Nanobody mutations on a Sel1 repeat protein: reading an interface step by step

The target is a bacterial Sel1 repeat family protein, a fold built from repeated pairs of helices. The binder is a nanobody, a single antibody domain that usually grips its target with three loops, CDR1, CDR2 and CDR3. Everything said here about structure and binding is a model's computed prediction: plausible, but not tested in the laboratory.

Target sequence: MKKLYAGILSVSLMFFSINALGEAPSQTEISEWRREGEKGNPVAAYNLGLMYAKGDGVRQNYFEALKWYRIAADKGDISAQFNLGMLYREGQGVRQNFTEAARIFKGIAEKGFPEAQNELGMMYEKGQGVHQDYDEALKYYRMSAAKKYAKAQYNLGSAYESGRGTRQDMKEAKEWYGKACDNGLQQGCDAYRRLNESGH
Starting nanobody: EVQLVESGGGLVQPGGSLRLSCAASGRTFSIRAIGWFRQAPGQEREFVALILWNSDYTDYSDSAKGRFTISRDNAKNTVYLQMNSLKPEDTGVYFCAAEATGRLRFDYWGQGTQVTVSS

Modelled complex:
């Protein structure tokens, strides 16, 4: 069958490439993502942003990543908003700005995005871009941990172990570390074992 | 991981309507977008519609515009494709698919539901 329907196929190829997870994008995919991203397509824009952030199929370029993530974020892509927040937090492709990162994370944490809830919790713990507040940190860790985000479960366990924002409670700490372990975080497994071996 | 299950396919006459459902489960917090795709026998899989998981942004193929509507019920983690004014050309297996945070492309796919439009 010939190329008589090629125009429709180009969009279809870009949105549902069934190549194996983790394969570098092809130059054809990149070209189509650029075309669609310039039109404001948030799926294509996110893919370009991620590609440039990782250097996957192109030379890594955080300035390009930021530009493309902005397009997707403006269309309401919460994952793109999160990645923008990380670029500001790390000063990648933009001057480091904890206040802007915290503002972004707060906006999407309130929408239930557990990665942002965990990041915002850590920023409250350290006073980065917000006034240090262990009670706020614990609140966000609990929200994220309830969605089984392993890093937040670990951070909640650490808060109980240290008595940060709560009374010290080694039993609660061990339980949360165990949940982090069950959800695939080795650091949680190690912490659970450490507490278990010390008699808790 | 995200699991997707389609339902609502069937046999319908030209001009008829169907509503497809795509129920998501598992790590649904990681979903960025849900898309509907279709594949007719002997044809490549083609895009039909998409919706962002956490916004009202939608997009449609030229063949779907004006006839199909994608929508979302966040409480049920379910995306719908309302298909009106169906034509024999709409016959095929309809798949829902998800793009997830930190991944390129649509990586999670349902098993598909058959839609047949014939007189």
């Amino acid at each position: 069958m010939k190329k008589l329907y090629a125009g429709i196929l180009s969009v279809s190829l870009m949105f549902f490439s069934i190549n194996a997870l983790g394969e570098a994008p092809s130059q054809t995919e990149i070209s189509e993502w650029r075309r669609e991203g310039e039109k404001g397509n948030p799926v294509a824009a996110y893919n370009l942003g991620l590609m440039y952030a990782k250097g996957d199929g192109v030379r890594q370029n955080y300035f390009e990543a930021l530009k493309w993530y902005r397009i997707a974020a403006d269309k309401g892509d919460i994952s793109a908003q999160f990645n923008l927040g990380m670029l500001y937090r790390e000063g990648q492709g933009v001057r480091q700005n904890f206040t802007e990162a915290a503002r972004i994370f707060k906006g999407i944490a309130e929408k239930g995005f557990p990665e942002a809830q965990n990041e915002l919790g850590m920023m409250y713990e350290k006073g980065q871009g917000v006034h240090q507040d262990y009670d706020e940190a614990l609140k966000y860790y609990r929200m994220s941990a309830a969605k089984k985000y392993a890093k937040a479960q670990y951070n909640l366990g650490s808060a109980y172990e240290s008595g940060r924002g709560t009374r010290q409670d080694m039993k609660e700490a061990k339980e949360w570390y165990g949940k982090a372990c069950d959800n695939g975080l080795q650091q949680g497994c190690d912490a659970y074992r450490r507490l278990n071996e010390s008699g808790h | 991981e995200v699991q997707l299950v389609e339902s609502g396919g069937g046999l319908v006459q030209p001009g008829g309507s169907l509503r497809l459902s795509c129920a998501a489960s598992g790590r649904t917090f990681s979903i960025r977008a849900i898309g509907w795709f279709r594949q007719a026998p002997g044809q490549e899989r083609e895009f039909v519609a998409l919706i962002l998981w956490n916004s009202d942004y939608t997009d449609y193929s030229d063949s779907a515009k004006g006839r199909f509507t994608i929508s979302r019920d966040n409480a049920k983690n379910t995306v719908y494709l309302q298909m009106n004014s169906l034509k024999p050309e709409d016959t095929g297996v309809y798949f829902c698919a998800a793009e997830a945070t930190g991944r390129l492309r649509f990586d999670y796919w349902g098993q598909g539901t058959q839609v047949t439009v014939s007189s």

Residues are numbered sequentially along each chain, not by an antibody scheme. In the starting model, all three loops touched the target. In CDR1, the binder's Arg32 formed a salt bridge with the target's Asp77, and Phe29 lay against Pro114 and Glu115. In CDR2, Leu50 met Phe15 and Val43, while Tyr57 covered Pro42 and Lys75. In CDR3, Leu104 sat among Pro25, Trp33, Asn47 and Leu50, and Arg105 formed a salt bridge with Glu29. Framework residues, including Phe37 and Trp109, met the target's N-terminal stretch around Phe15 to Ile18. Each step below mutated the best design so far.

Step 1 combined two CDR3 mutations, E99Q and L104V. Computed binding went up, and the pair became the best design so far. Glu99 had only brushed the target's Val43 and Asn47, whereas Gln99 hydrogen-bonded to Asn47. Val104 gave up Leu104's contact with Pro25 but kept Trp33, Asn47 and Leu50, and its backbone gained a hydrogen bond to Asn47. The extra hydrogen bonding may have helped, but the two mutations were not separated.

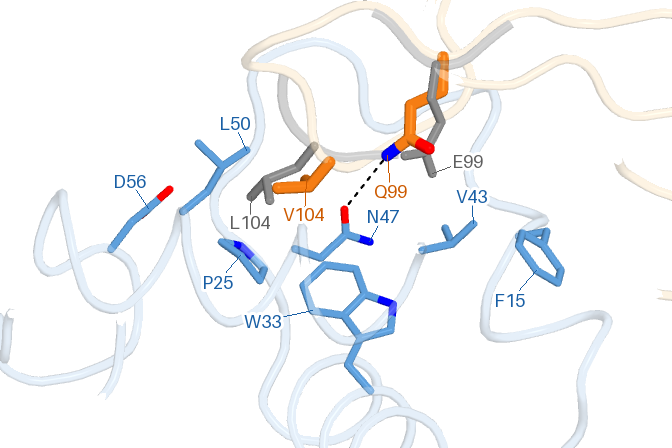
Close-up of E99Q and L104V near the target's Trp33, Asn47 and Leu50, with old side chains in gray, new ones in orange and target residues in blue. Here and below, any dashes link polar atoms that lie close in one sampled model; the text follows the consensus of the predictions, so the two can differ.

Step 2 made one mutation in CDR3, R103W. Predicted binding was reduced, so the mutation was dropped. Arg103 had made light contact with the target's Leu21, Gly22, Tyr46, Asn47 and Leu50; Trp103 kept only light contact with the last three. Nearby, the side chain of Arg105 lost its hydrogen bond to the backbone of Glu23. A likely reason is that the bulky ring found no firm contact to repay the space it took.

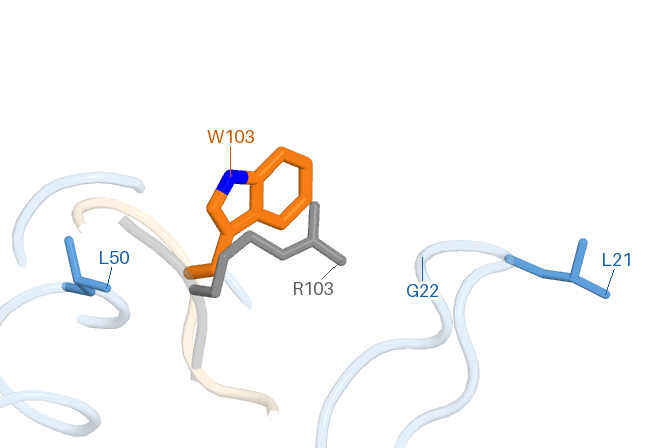
Close-up of R103W near the target's Leu21, Gly22 and Leu50.

Step 3 turned to CDR1 with R32Y. The mutation was predicted to stabilize the complex and was carried forward. Arg32 had touched the target's Tyr46, Asp77 and Ser79, with a salt bridge to Asp77. Tyr32 kept all three neighbors, added Val43, and replaced the salt bridge with a hydrogen bond to Asp77. Tyrosine probably suits this mixed patch because its ring can cover nonpolar surface while its hydroxyl serves the acid.

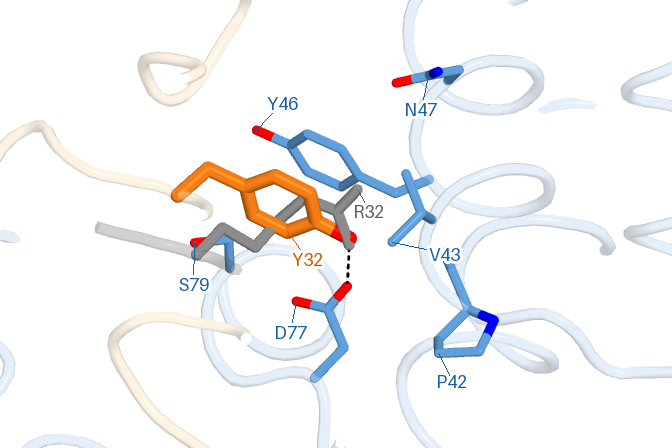
Close-up of R32Y near the target's Val43, Tyr46, Asp77 and Ser79.

Step 4 tested L50F in CDR2. It brought a predicted loss, and Leu50 was retained. Leu50 had rested against the target's Phe15 and Val43, but Phe50 held only Val43. New contacts from Leu52 to Pro42 and from Asp107 to Leu21 did not make up the difference. The larger, flat ring may simply have fitted this spot less well than leucine.

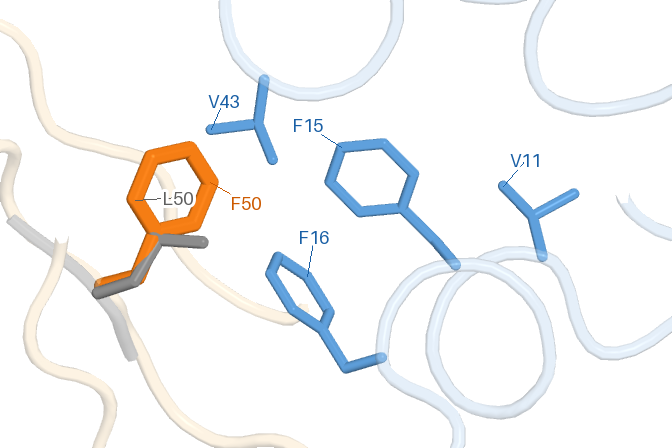
Close-up of L50F near the target's Phe15 and Val43.

Step 5 paired F29Y in CDR1 with Y57F in CDR2. Together they improved predicted binding, and both were carried forward. Tyr29 kept the contacts of Phe29 with the target's Pro114 and Tyr149. Phe57 kept Pro42 and added Val43. The binder also shifted on the target, losing several contacts elsewhere, including one between Leu52 and Asp77. The contacts do not clearly explain the gain, and neither mutation can be credited alone.

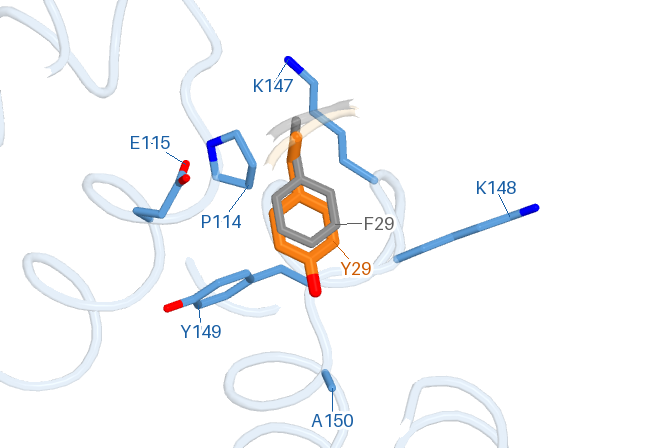
Close-up of F29Y near the target's Pro114 and Tyr149.

Step 6 joined two CDR3 mutations, T101L and R105M. Computed binding went down, and neither was kept. Leu101 exchanged light contact with the target's Tyr46 and Ser79 for a contact with Phe113. Arg105 had touched Ser17 and paired with Glu29, while Met105 held no lasting contact with the target, and the binder shifted. Methionine has no charge to offer Glu29, which may account for part of the loss, though the mutations came together.

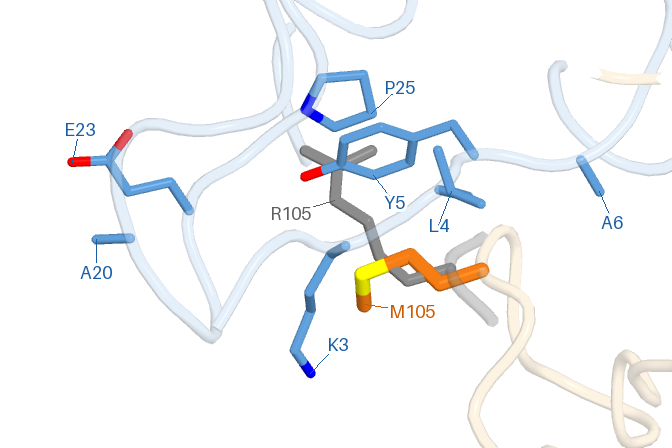
Close-up of R105M near the target's Ala20, Glu23 and Pro25.

Step 7 returned to CDR1 with Y32L. It was predicted to destabilize the complex strongly, so Tyr32 stayed. Leu32 still touched the target's Tyr46 and Ser79 but lost Val43 and Asp77, including the hydrogen bond to Asp77. Other contacts went too: Tyr29 with Tyr149, Phe57 with Val43, and the hydrogen bond from the backbone of Gly102 to Lys54. Leucine is nonpolar and cannot hydrogen-bond to Asp77 through its side chain, a probable part of the cost.

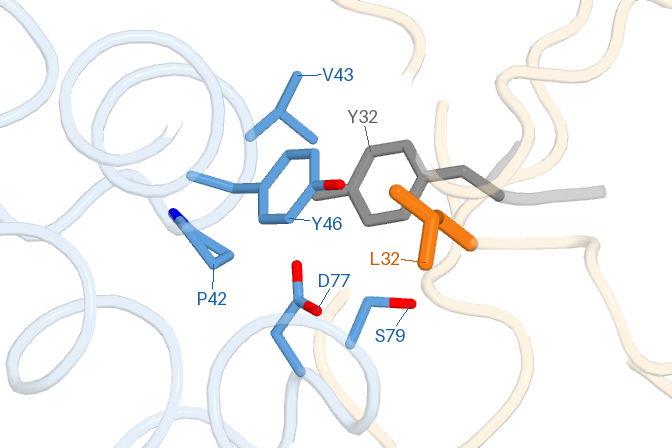
Close-up of Y32L near the target's Val43, Tyr46, Asp77 and Ser79.

Step 8 combined F57W in CDR2 with V104Q in CDR3. Predicted binding was unchanged, and the best design so far stood. Trp57 kept the target's Pro42 but traded Val43 for Asn41. Gln104 held Trp33, Asn47 and Leu50, adding one hydrogen bond to Asn47 from its own backbone and another from its side chain to the backbone of Asn47. The binder shifted, and Trp109 lost Ile18. New and lost contacts may have balanced out.

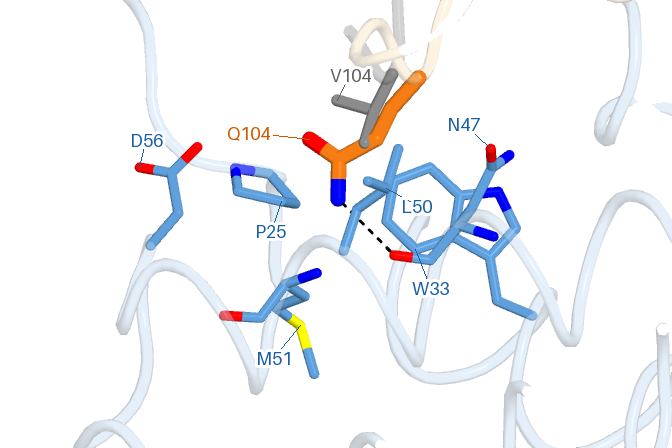
Close-up of V104Q near the target's Trp33, Asn47 and Leu50.

Step 9 placed L52F in CDR2 alongside R105L in CDR3. The result was a large predicted loss, and both were rejected. Before the change, Leu52 lay loosely near the target's Val43 and Asp77, while Arg105 touched Ser17 and paired with Glu29. Afterwards the model could not place the binder with any certainty, so the new contacts cannot be interpreted. Leucine at 105 removes the charge that paired with Glu29, a possible contributor that this double change cannot isolate.

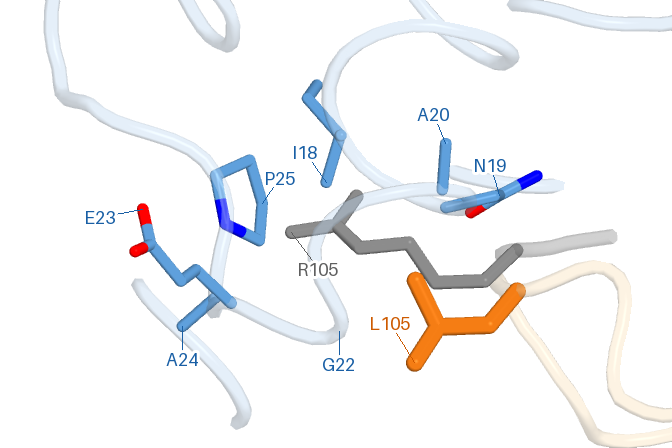
Close-up of R105L near the target's Asn19, Glu23 and Pro25.

Step 10 made two more CDR3 mutations, T101R and F106L. Computed binding stayed level, and neither was adopted. Arg101 reached the target's Ser79, Phe113 and Glu115, forming a salt bridge with Glu115. Leu106 kept a slight contact with Ser17 but lost the one Phe106 had with Phe16, and the binder shifted. The new salt bridge brought no net predicted gain, perhaps because charged groups must give up water to pair.

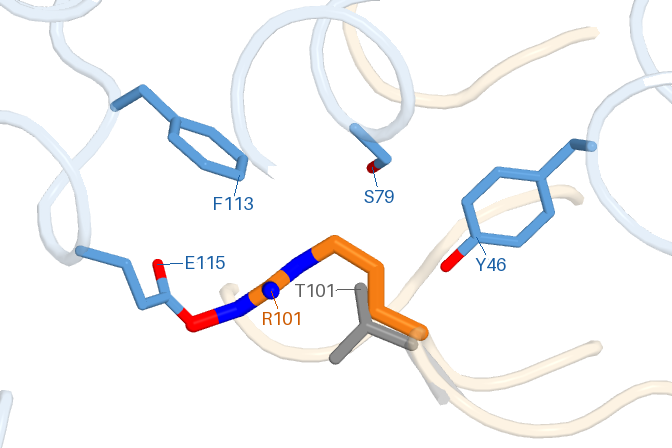
Close-up of T101R near the target's Ser79, Phe113 and Glu115.

Step 11 brought together D59I in CDR2 and Q99K in CDR3. Predicted binding did not move, so the best design so far was kept. Asp59 had been only loosely near the target's Asn41, while Ile59 met Val11 and Val43. Lys99 preserved the hydrogen bond to Asn47. Elsewhere, Phe57 lost Val43 and Trp109 lost Ile18, while Phe106 gained Phe15. Both glutamine and lysine can hydrogen-bond, which fits the survival of the Asn47 contact.

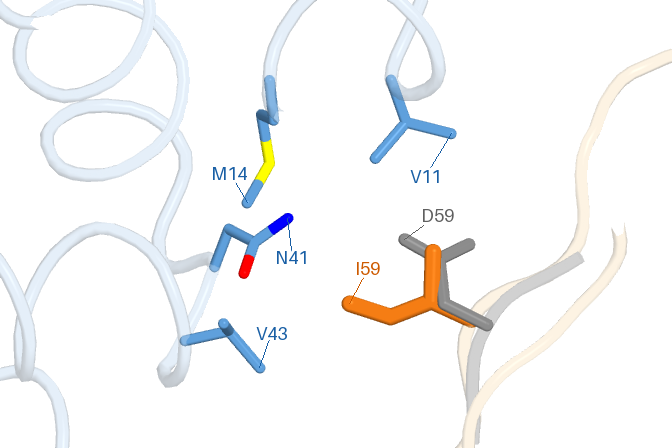
Close-up of D59I near the target's Val11, Asn41 and Val43.

Step 12 changed CDR2 with F57I and CDR3 with R105H. The prediction was essentially the same, and neither mutation was carried forward. Ile57 kept the target's Pro42 but swapped Val43 for Gly76 and Asp77. His105 lost Ser17 and replaced the salt bridge to Glu29 with a hydrogen bond. The binder shifted, and the side chain of Ser55 gained hydrogen bonds to the backbones of Gly76 and Ile78. Histidine's polar ring may have preserved enough of the link to Glu29.

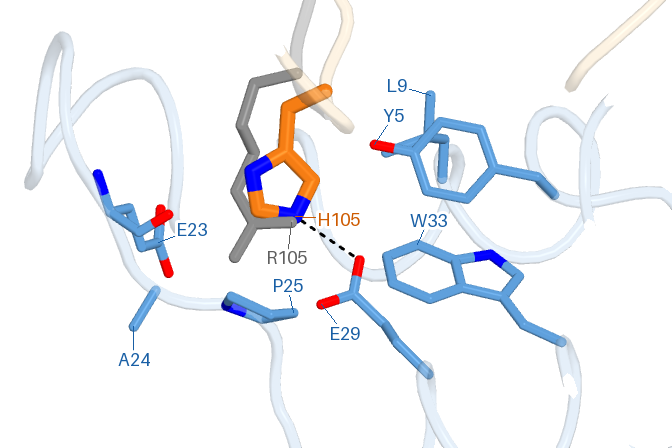
Close-up of R105H near the target's Glu23, Pro25 and Glu29.

Step 13 made the conservative CDR1 mutation R27K. It left computed binding where it was, and Arg27 remained. Both the old and new side chains hydrogen-bonded to the backbone of the target's Asn183. Arginine and lysine are both long and positively charged, so it is reasonable that one could stand in for the other.

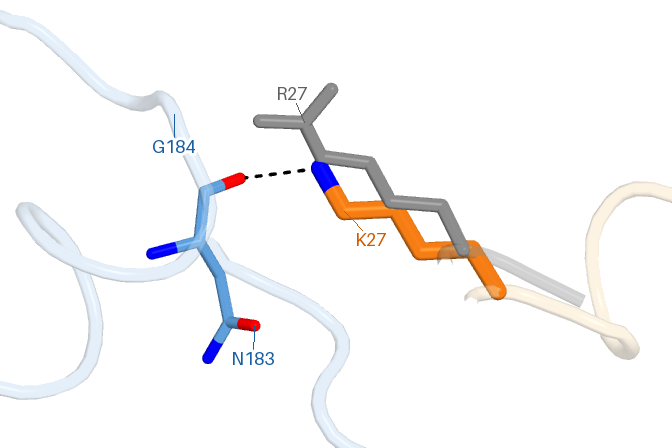
Close-up of R27K near the target's Asn183 and Gly184.

Step 14 went back to position 103 in CDR3 with R103Y. A large drop in predicted binding followed, and Arg103 was kept. Arg103 had made light contact with the target's Gly22, Tyr46, Asn47 and Leu50. With Tyr103, the model gave no trustworthy placement, so there are no new contacts to compare. As with Trp103, an aromatic ring may be poorly accommodated here, although the contacts cannot show why.

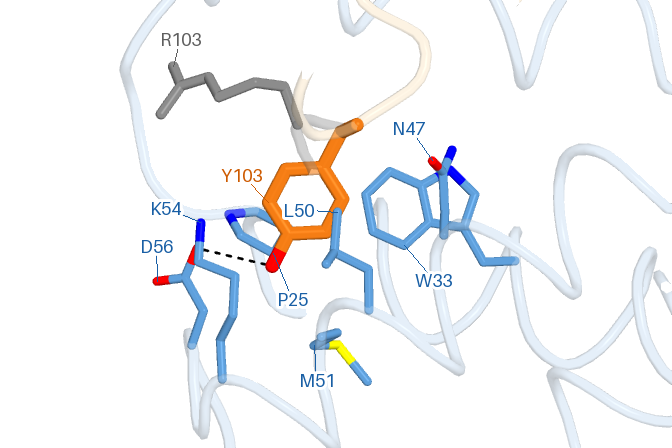
Close-up of R103Y near the target's Trp33, Asn47 and Leu50.

Step 15 changed two CDR2 residues, N54S and F57Y. Predicted binding was unchanged, and the best design so far was retained. Ser54 still touched the target's Ile78, as Asn54 had. Tyr57 kept Pro42 and Val43 and added a hydrogen bond to Asn41. That extra bond gave no visible net benefit, perhaps because both partners could otherwise hydrogen-bond to water.

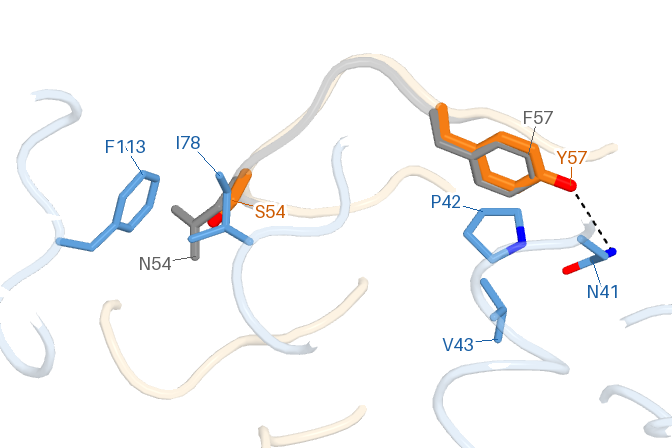
Close-up of N54S and F57Y near the target's Asn41, Pro42, Val43 and Ile78.

Step 16 combined L52D in CDR2 with F106W in CDR3. The pair was predicted to destabilize the complex by a large margin and was discarded. Leu52 had been loosely near the target's Val43 and Asp77; Asp52 instead put a negative charge close to that of Asp77. Trp106 kept no lasting contact, where Phe106 had lightly touched Phe16 and Ser17. Repulsion between the two acids is a plausible contributor, but the mutations were not tested apart.

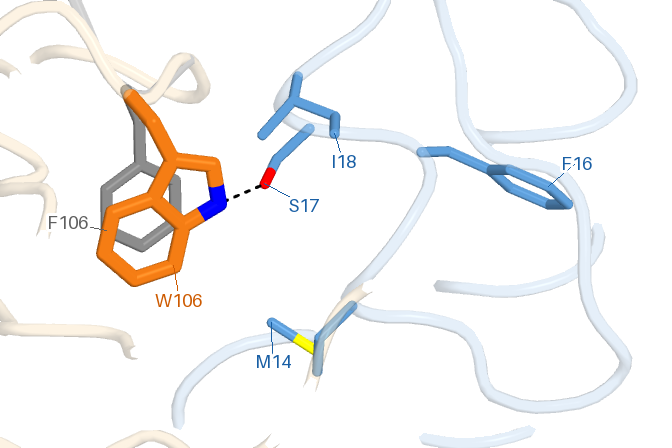
Close-up of F106W near the target's Phe16, Ser17 and Ile18.

Step 17 tested L52S in CDR2 on its own. Computed binding held steady, and Leu52 was kept. Ser52 retained a loose contact with the target's Val43 but lost the one with Asp77, while Phe57 gained Asn41. Leu52 had made only light contact to begin with, so a smaller side chain probably had little to lose.

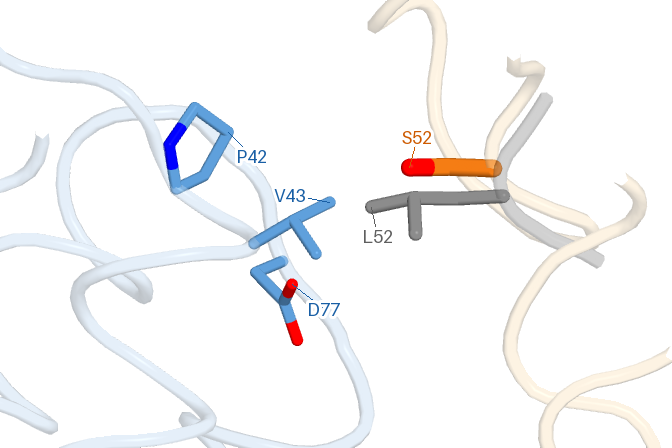
Close-up of L52S near the target's Pro42, Val43 and Asp77.

The overall best was therefore the design reached at step 5, carrying F29Y, R32Y, Y57F, E99Q and L104V. Compared with the starting nanobody, it showed a large predicted gain in binding.

Best design: EVQLVESGGGLVQPGGSLRLSCAASGRTYSIYAIGWFRQAPGQEREFVALILWNSDFTDYSDSAKGRFTISRDNAKNTVYLQMNSLKPEDTGVYFCAAQATGRVRFDYWGQGTQVTVSS

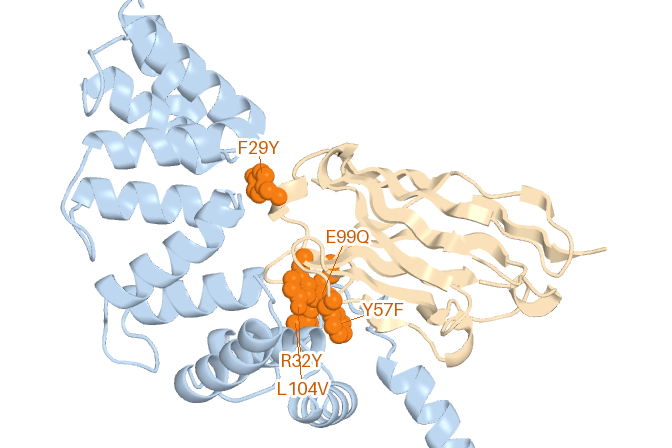
The whole complex of the best design, with the target in pale blue, the binder in pale orange and the side chains that differ from the start as orange spheres.

What does this target want from a binder? The predictions give their clearest answer at position 32, which faces Val43, Tyr46, Asp77 and Ser79. They favor tyrosine, an aromatic side chain that can also hydrogen-bond; arginine was weaker and leucine much worse. At position 50, leucine was favored over phenylalanine. At position 103, arginine was favored over tryptophan and tyrosine, even though its own contacts were light.

Other lessons are less certain because mutations came in pairs. At position 105, near Glu29, a side chain able to pair with the acid seems wise: histidine held level, while the changes that included methionine or leucine lost. Position 104 suits a side chain that reaches Trp33, Asn47 and Leu50, and both valine and glutamine did so. Position 99 favors a group that can hydrogen-bond to Asn47. Position 57, over Pro42, tolerated several large side chains, and position 29 can hold an aromatic ring against Pro114 and Tyr149. At position 27, a long positive side chain serves the backbone of Asn183.

The predictions advise against aromatic rings at position 103 and against losing the polar contact to Asp77 from position 32. They also urge caution about a negative charge at position 52, close to Asp77. Finally, an added contact is not always an added benefit: new hydrogen bonds and even a new salt bridge appeared in designs whose predicted binding did not improve.